# Shaping a minibinder against ferrous iron transport protein A

The target was ferrous iron transport protein A from Bacillota, a small component of a bacterial iron uptake system.

Target sequence: MSGALASPGSTRINLDAGKTASPNCCTALSELSSGEAGTLHQIHLTGILRLRLLDLGFTHGTLVEVVRKGPGGRLLAVRVRGAVLALRHRDAVRISVAR

The starting design was an 84-residue minibinder: QIKIFRLSDFVIDQDEFEKILEKRPGQRIFKFEGTDSAEEIKERVSFMLENFGFKLIGEKEGFLFEKDGAVLLLKDRNLIVLNQ

The target site combined a helical face bearing Ile48, Leu49, Arg52, Leu53 and Leu56 with strands carrying Leu75 to Ala77 and Ala83 to Arg88. It was largely hydrophobic, with positive charges from residues such as Arg74 and Arg88. All structures and outcomes described here came from computation, and none reflects a measured affinity.

## The binder's second helix and the target's strands

The first variant, N51L, outperformed the starting design in silico and became the incumbent, the design on which further mutations were made and judged. The original binder had no reliable placement, whereas the variant docked with Leu51, in its second helix, against target Ala77. Replacing a polar amide with a hydrocarbon probably suited this nonpolar surface.

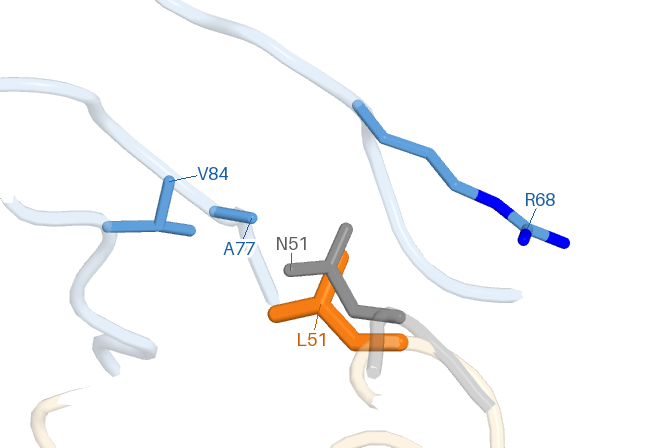
Binder mutation N51L, with the old side chain in gray, the new one in orange, and target Arg68, Ala77 and Val84 in blue. These views use one predicted model apiece and draw its polar contacts as dashes; some don't hold up in repeat predictions, and the text doesn't count them.

E40Q with F47M scored far below the incumbent. In the same binder helix, Glu40 had formed a salt bridge with target Arg74, while Phe47 had lain against target Arg68 to Gly70, Leu75 to Ala77, and Ala86. The variant could not be placed with confidence, and losing either the charge or the ring might have been responsible.

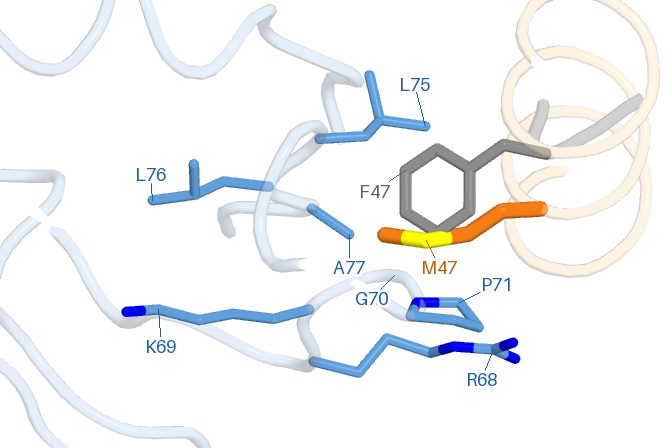
F47M beside target Arg68 to Pro71 and Leu75 to Ala77.

Combining E43Y and F47Y was predicted to be severely damaging. Binder Glu43 had also paired with target Arg74, and tyrosine removed that charge while the other substitution added a hydroxyl to the closely surrounded ring at position 47. No dependable docking remained to distinguish their effects.

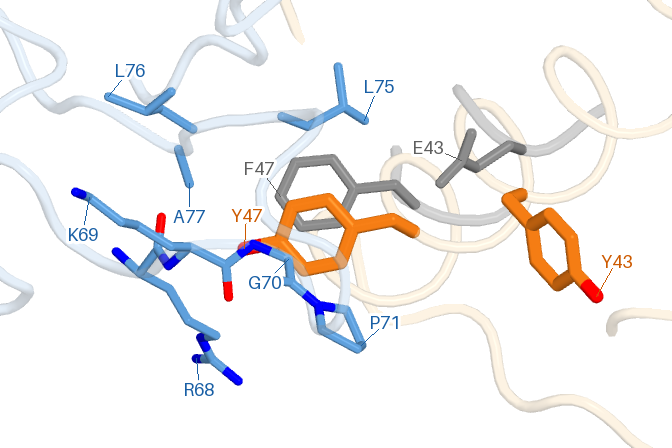
F47Y and E43Y with target Arg68 to Pro71 and Leu75 to Ala77.

## The binder's loop and its neighboring helix

D9N with V11R scored about level with the incumbent and was not retained. In the binder's loop, position 9 lost its faint contact with target Leu49 and Arg52, and position 11 moved from target Leu85 and Leu87 to Leu56. Binder Arg44 gained a hydrogen bond to the target's Ala86 backbone, while binder Leu51 left target Ala77, so gains and losses may have cancelled.

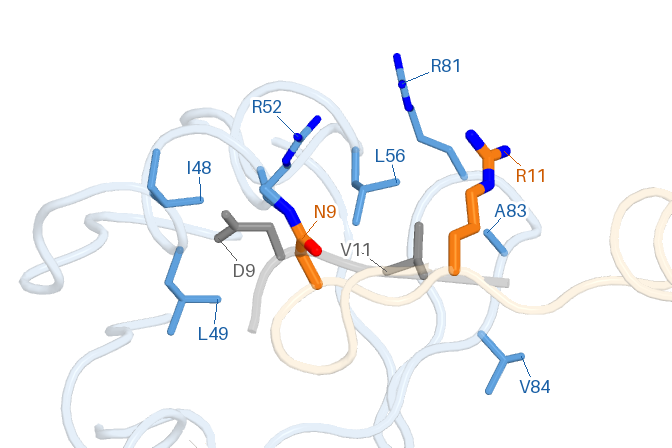
V11R and D9N, with the old binder overlaid on the new pose, near target Leu49, Arg52 and Leu56.

The pair I12F and F47Q underperformed in silico. Binder Ile12 had only grazed target Val84 and Leu85, whereas binder Phe47 had made broad contact. With both replaced, the binder had no convincing position on the target.

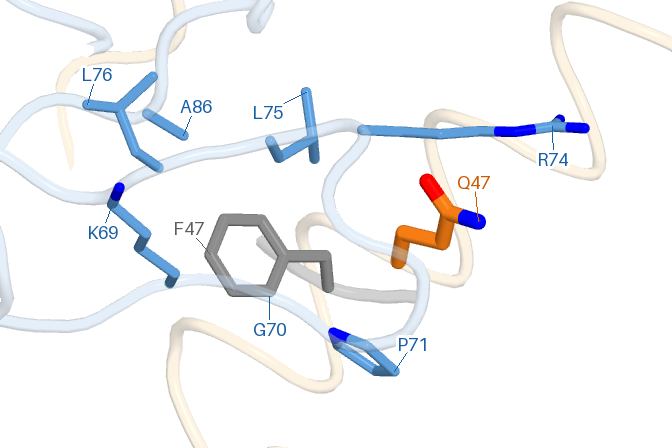
F47Q with target Lys69 to Pro71, Arg74 to Leu76, and Ala86.

V11N scored below the incumbent. The binder's valine had rested against target Leu85 and Leu87, but asparagine merely brushed target Leu49, Leu56, Ala86 and Leu87. Binder Arg44 exchanged contact with target Arg88 for a hydrogen bond to the Ala86 backbone, and binder Met48 lost that alanine. A polar amide was probably a poor match for so many leucines.

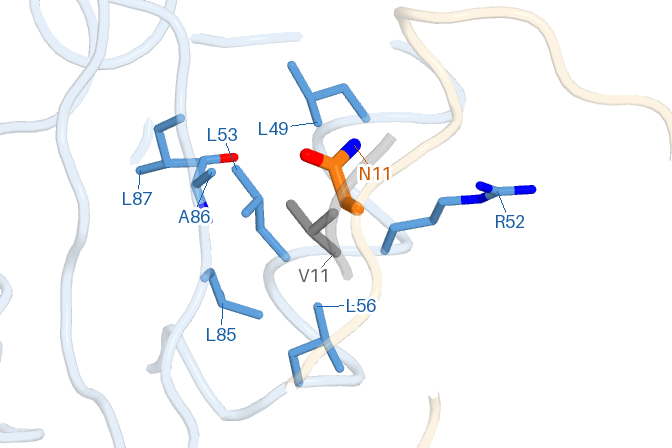
V11N among target Leu49, Arg52, Leu53, Leu56 and Leu85 to Leu87.

On its own, F47Q was predicted to be damaging. Glutamine touched target Leu75 and hydrogen-bonded to the backbone of target Pro71, but did not reproduce the ring's coverage. The binder shifted, bringing its Phe10 against target Arg88 and its Arg44 near the like charges of target Arg74 and Arg90. The hydrogen bond apparently could not replace broad aromatic packing.

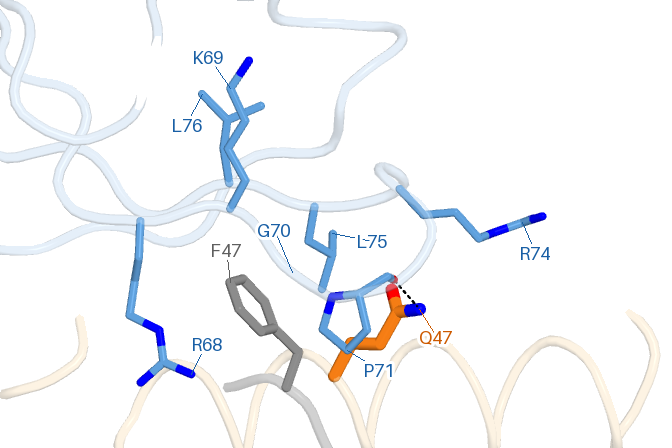
F47Q beside target Arg68 to Pro71 and Arg74 to Leu76.

D9L with R44M scored above the incumbent, and both mutations were carried forward alongside N51L. Binder Leu9 settled against target Leu49, Arg52 and Leu85, where aspartate had made little contact. Binder Met44 kept the arginine's contacts with target Leu75 and Arg88 and added Ala86, without placing a positive charge beside Arg88.

The binder also moved, so that its Phe10 and Ile12 formed backbone hydrogen bonds with target Ala86 and Val84, respectively. Its Met48 reached target Val84, while its Leu51 left target Ala77. Relief of charge repulsion was a plausible benefit, although this comparison alone could not separate the mutations.

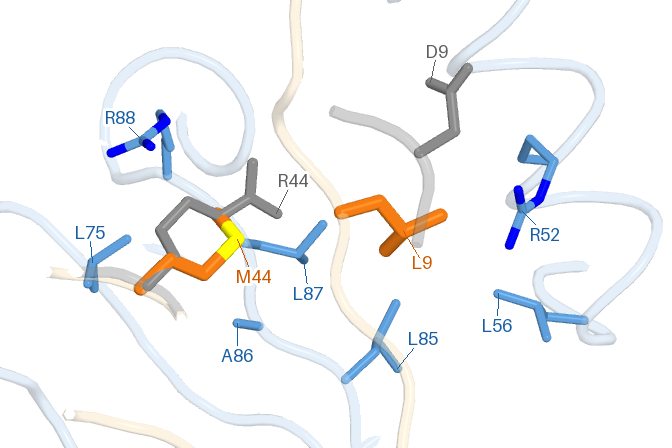
D9L and R44M, with the old binder overlaid on the new pose, near target Arg52, Leu75 and Leu85 to Arg88.

## Charges and packing around the second helix

E43Y underperformed the new incumbent in silico. Binder Glu43 had both formed a salt bridge with target Arg74 and leaned on target Leu75. Tyrosine only skimmed these residues and offered no complementary charge.

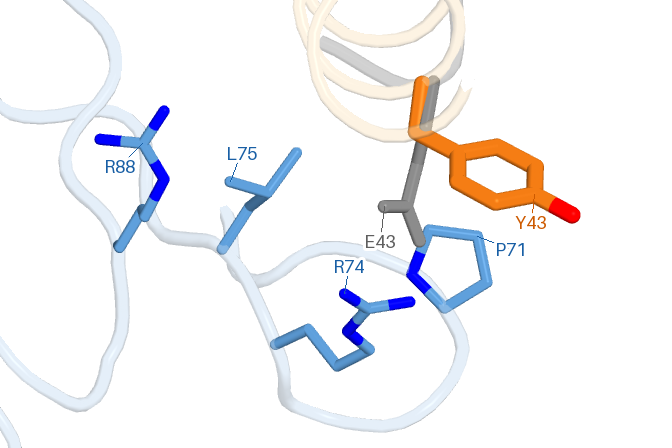
E43Y with target Pro71, Arg74, Leu75 and Arg88.

Leucine at the same position, E43L, also scored below the incumbent. It preserved the contact with target Leu75 but lost the salt bridge to Arg74. Taken together, the two substitutions suggested that the negative charge mattered more here than hydrophobic bulk.

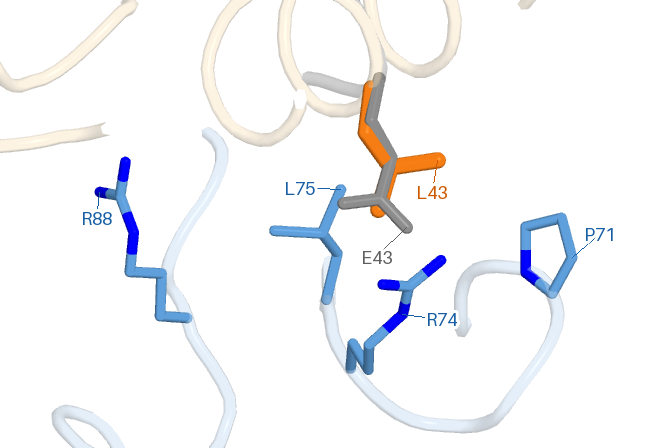
E43L with target Pro71, Arg74, Leu75 and Arg88.

R6Q with F47A was predicted to be damaging. Binder position 6 went from no consistent contact to a light touch on target Arg88, while Ala47 retained only target Arg68 from the ring's former surroundings. The binder shifted, and its Glu43, Met44 and Phe52 each lost packing. Removing the ring was the likelier cause, though it was not tested separately here.

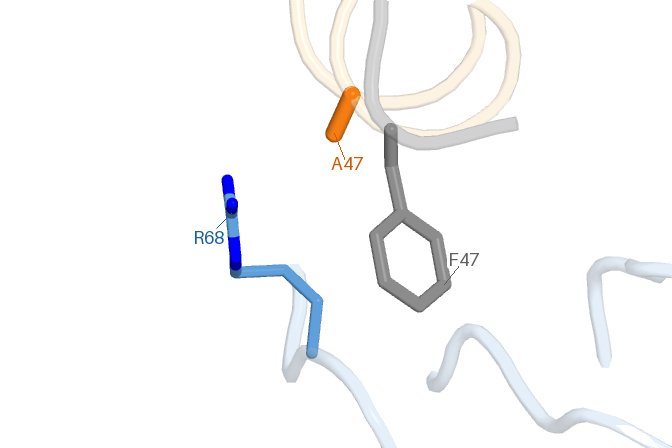
F47A beside target Arg68, with the old binder overlaid on the new pose.

The variant carrying L9D and M48K scored below the incumbent. Binder position 9 gave up target Leu49, Arg52 and Leu85 for a glancing contact with Ile48. Binder Met48 had covered target Val84 to Ala86, whereas lysine reached only Ala86. The pose changed, the loop's backbone hydrogen bonds disappeared, and binder Leu51 moved from target Val67 to Ala77.

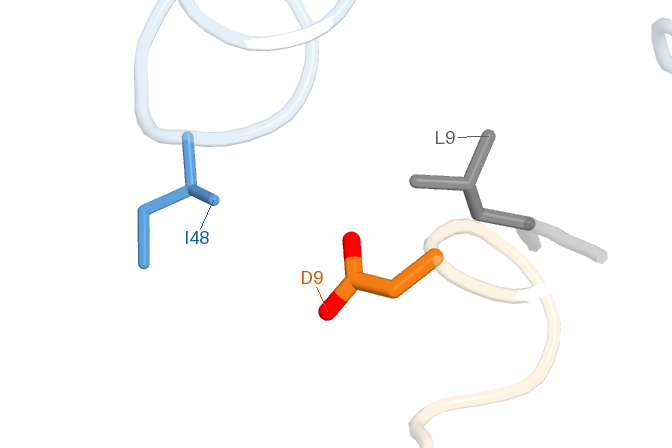
L9D beside target Ile48, with the old binder overlaid on the new pose.

## The binder's loops, the target's helical face and Arg88

R6D underperformed in silico. Neither arginine nor aspartate at this binder loop position made lasting contact with the target. Binder Phe52 lost its contact with target Val84, but nothing at the mutated position explained the result.

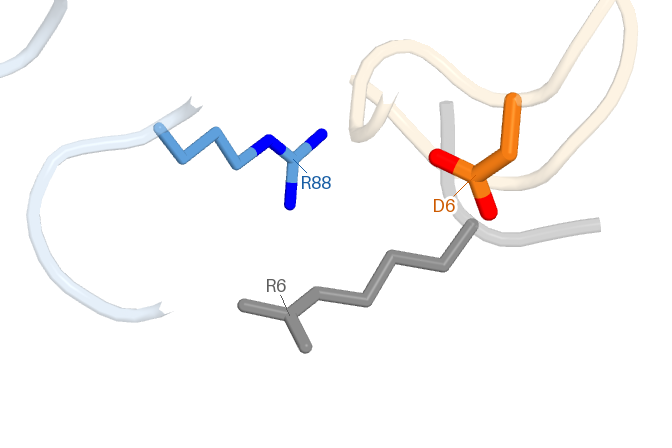
R6D and target Arg88, with the old binder overlaid on the new pose.

L9D alone scored far above the incumbent and replaced it, restoring the original aspartate. Instead of the leucine's contacts, binder Asp9 lay against target Ile48 and made a backbone hydrogen bond to target Arg52. In the shifted pose, binder Val11 gained target Leu49, Arg52 and Leu53. This fit against the helix apparently outweighed losing the backbone bonds of binder Phe10 and Ile12 and the contact between binder Met44 and target Arg88.

The reversal also clarified earlier pairs. The new incumbent differed from the N51L variant only by R44M, which identified that mutation as advantageous in the predictions. It differed from the L9D and M48K variant only at position 48, which implicated the lysine, perhaps because a charge fitted poorly beside the target's hydrophobic strand.

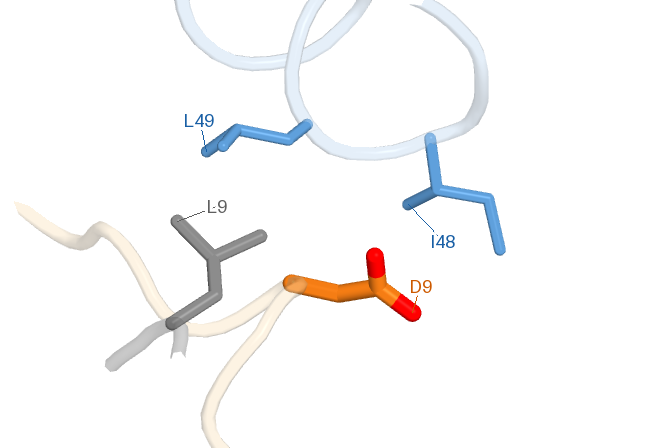
L9D beside target Ile48 and Leu49, with the old binder overlaid on the new pose.

D36F with F52W was predicted to be highly damaging. Binder loop residue Asp36 had formed a salt bridge with target Arg88, which phenylalanine could only lean against. In the binder's second helix, Trp52 lost the phenylalanine's marginal contact with target Val84. Binder Met48 gained target Ala86, but binder Val11, Asp13 and Leu51 all lost contacts. Either the missing charge or the added bulk could have contributed.

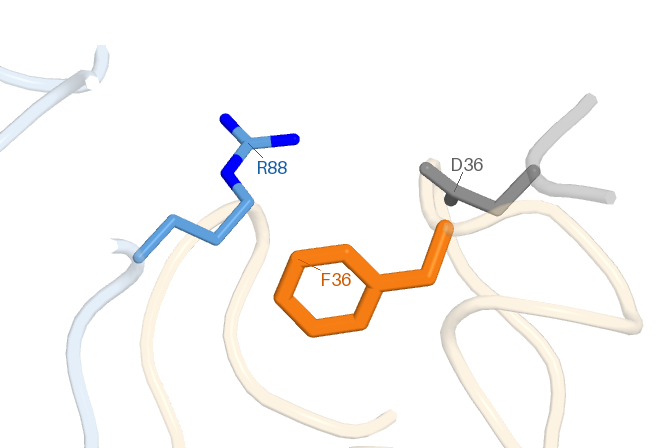
D36F beside target Arg88, with the old binder overlaid on the new pose.

Together, F5D and S8W underperformed by a wide margin in silico. Position 5, in the binder's first strand, lost its slight contact with target Arg52. Binder Ser8 had brushed target Leu49, Arg88 and Asp91, whereas tryptophan pressed against target Leu75 and Arg88. Binder Asp9 lost target Ile48 and binder Val11 lost target Arg52 and Leu53, suggesting that the loop had been drawn off the helical face.

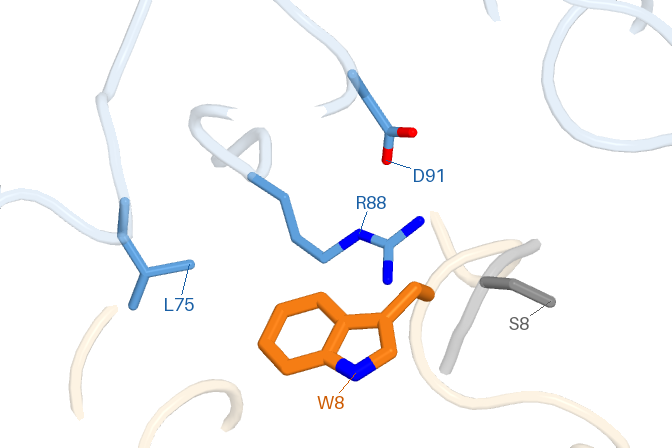
S8W with target Leu75, Arg88 and Asp91.

D13Q scored below the incumbent. Both aspartate and glutamine at this binder loop position touched target Leu56 and Ala83, so the contacts left the difference unexplained.

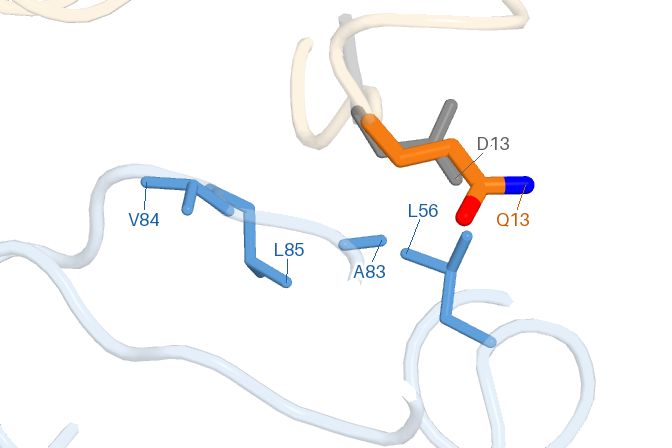
D13Q with target Leu56 and Ala83 to Leu85.

D13K was likewise predicted to be damaging. Lysine kept the contacts with target Leu56 and Ala83, although binder Val11 lost target Arg52. Both replacements lengthened the side chain and removed its negative charge, so a short acidic residue may have better suited the loop's shape or the arginine-rich site.

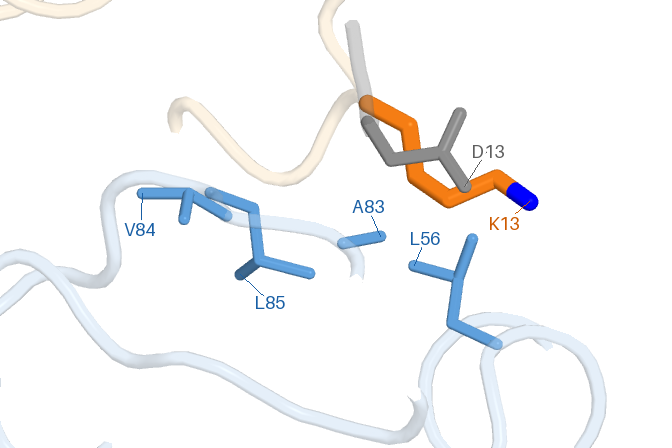
D13K with target Leu56 and Ala83 to Leu85.

## The interface as a whole

The best design carried N51L and R44M, with position 9 returned to aspartate. It scored far above the starting design, and its interface was predicted with confidence.

Final sequence: QIKIFRLSDFVIDQDEFEKILEKRPGQRIFKFEGTDSAEEIKEMVSFMLELFGFKLIGEKEGFLFEKDGAVLLLKDRNLIVLNQ

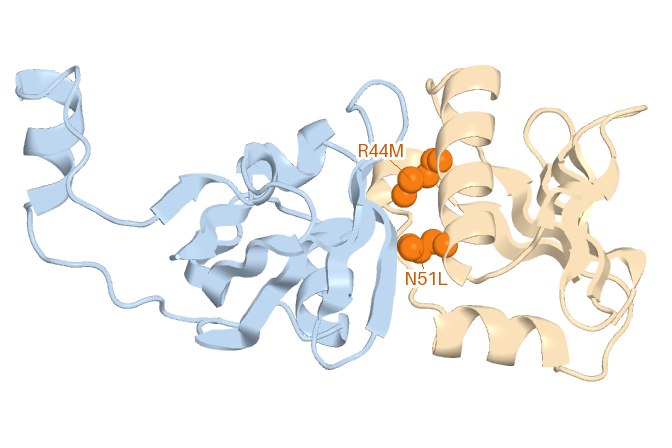
The final complex, with the target in pale blue, the binder in pale orange, and the side chains changed by R44M and N51L as orange spheres.

The predictions favored a binder helix presenting a hydrophobic face to the target's strands. Binder Phe47 spread across target Arg68 to Gly70, Leu75 to Ala77, and Ala86, and every variant replacing it scored lower. Beside it, uncharged Met44 met target Leu75 and Ala86, while binder Leu51 covered target Ala77 and Val84 to Ala86. In the binder's loop, compact, nonpolar Val11 fitted against target Leu49, Arg52, Leu53 and Leu56, flanked by the short aspartates at positions 9 and 13.

Around these patches, the predictions favored acidic partners for the target's arginines: binder Glu43 for Arg74 and, less certainly, binder Asp36 for Arg88. They disfavored positive charge at binder positions 13, 44 and 48, and polar amides at positions 11, 47 and 51. Variants that traded a salt bridge for hydrophobic bulk also scored lower, as did those adding large aromatic residues to the loops, although the latter always carried a second mutation.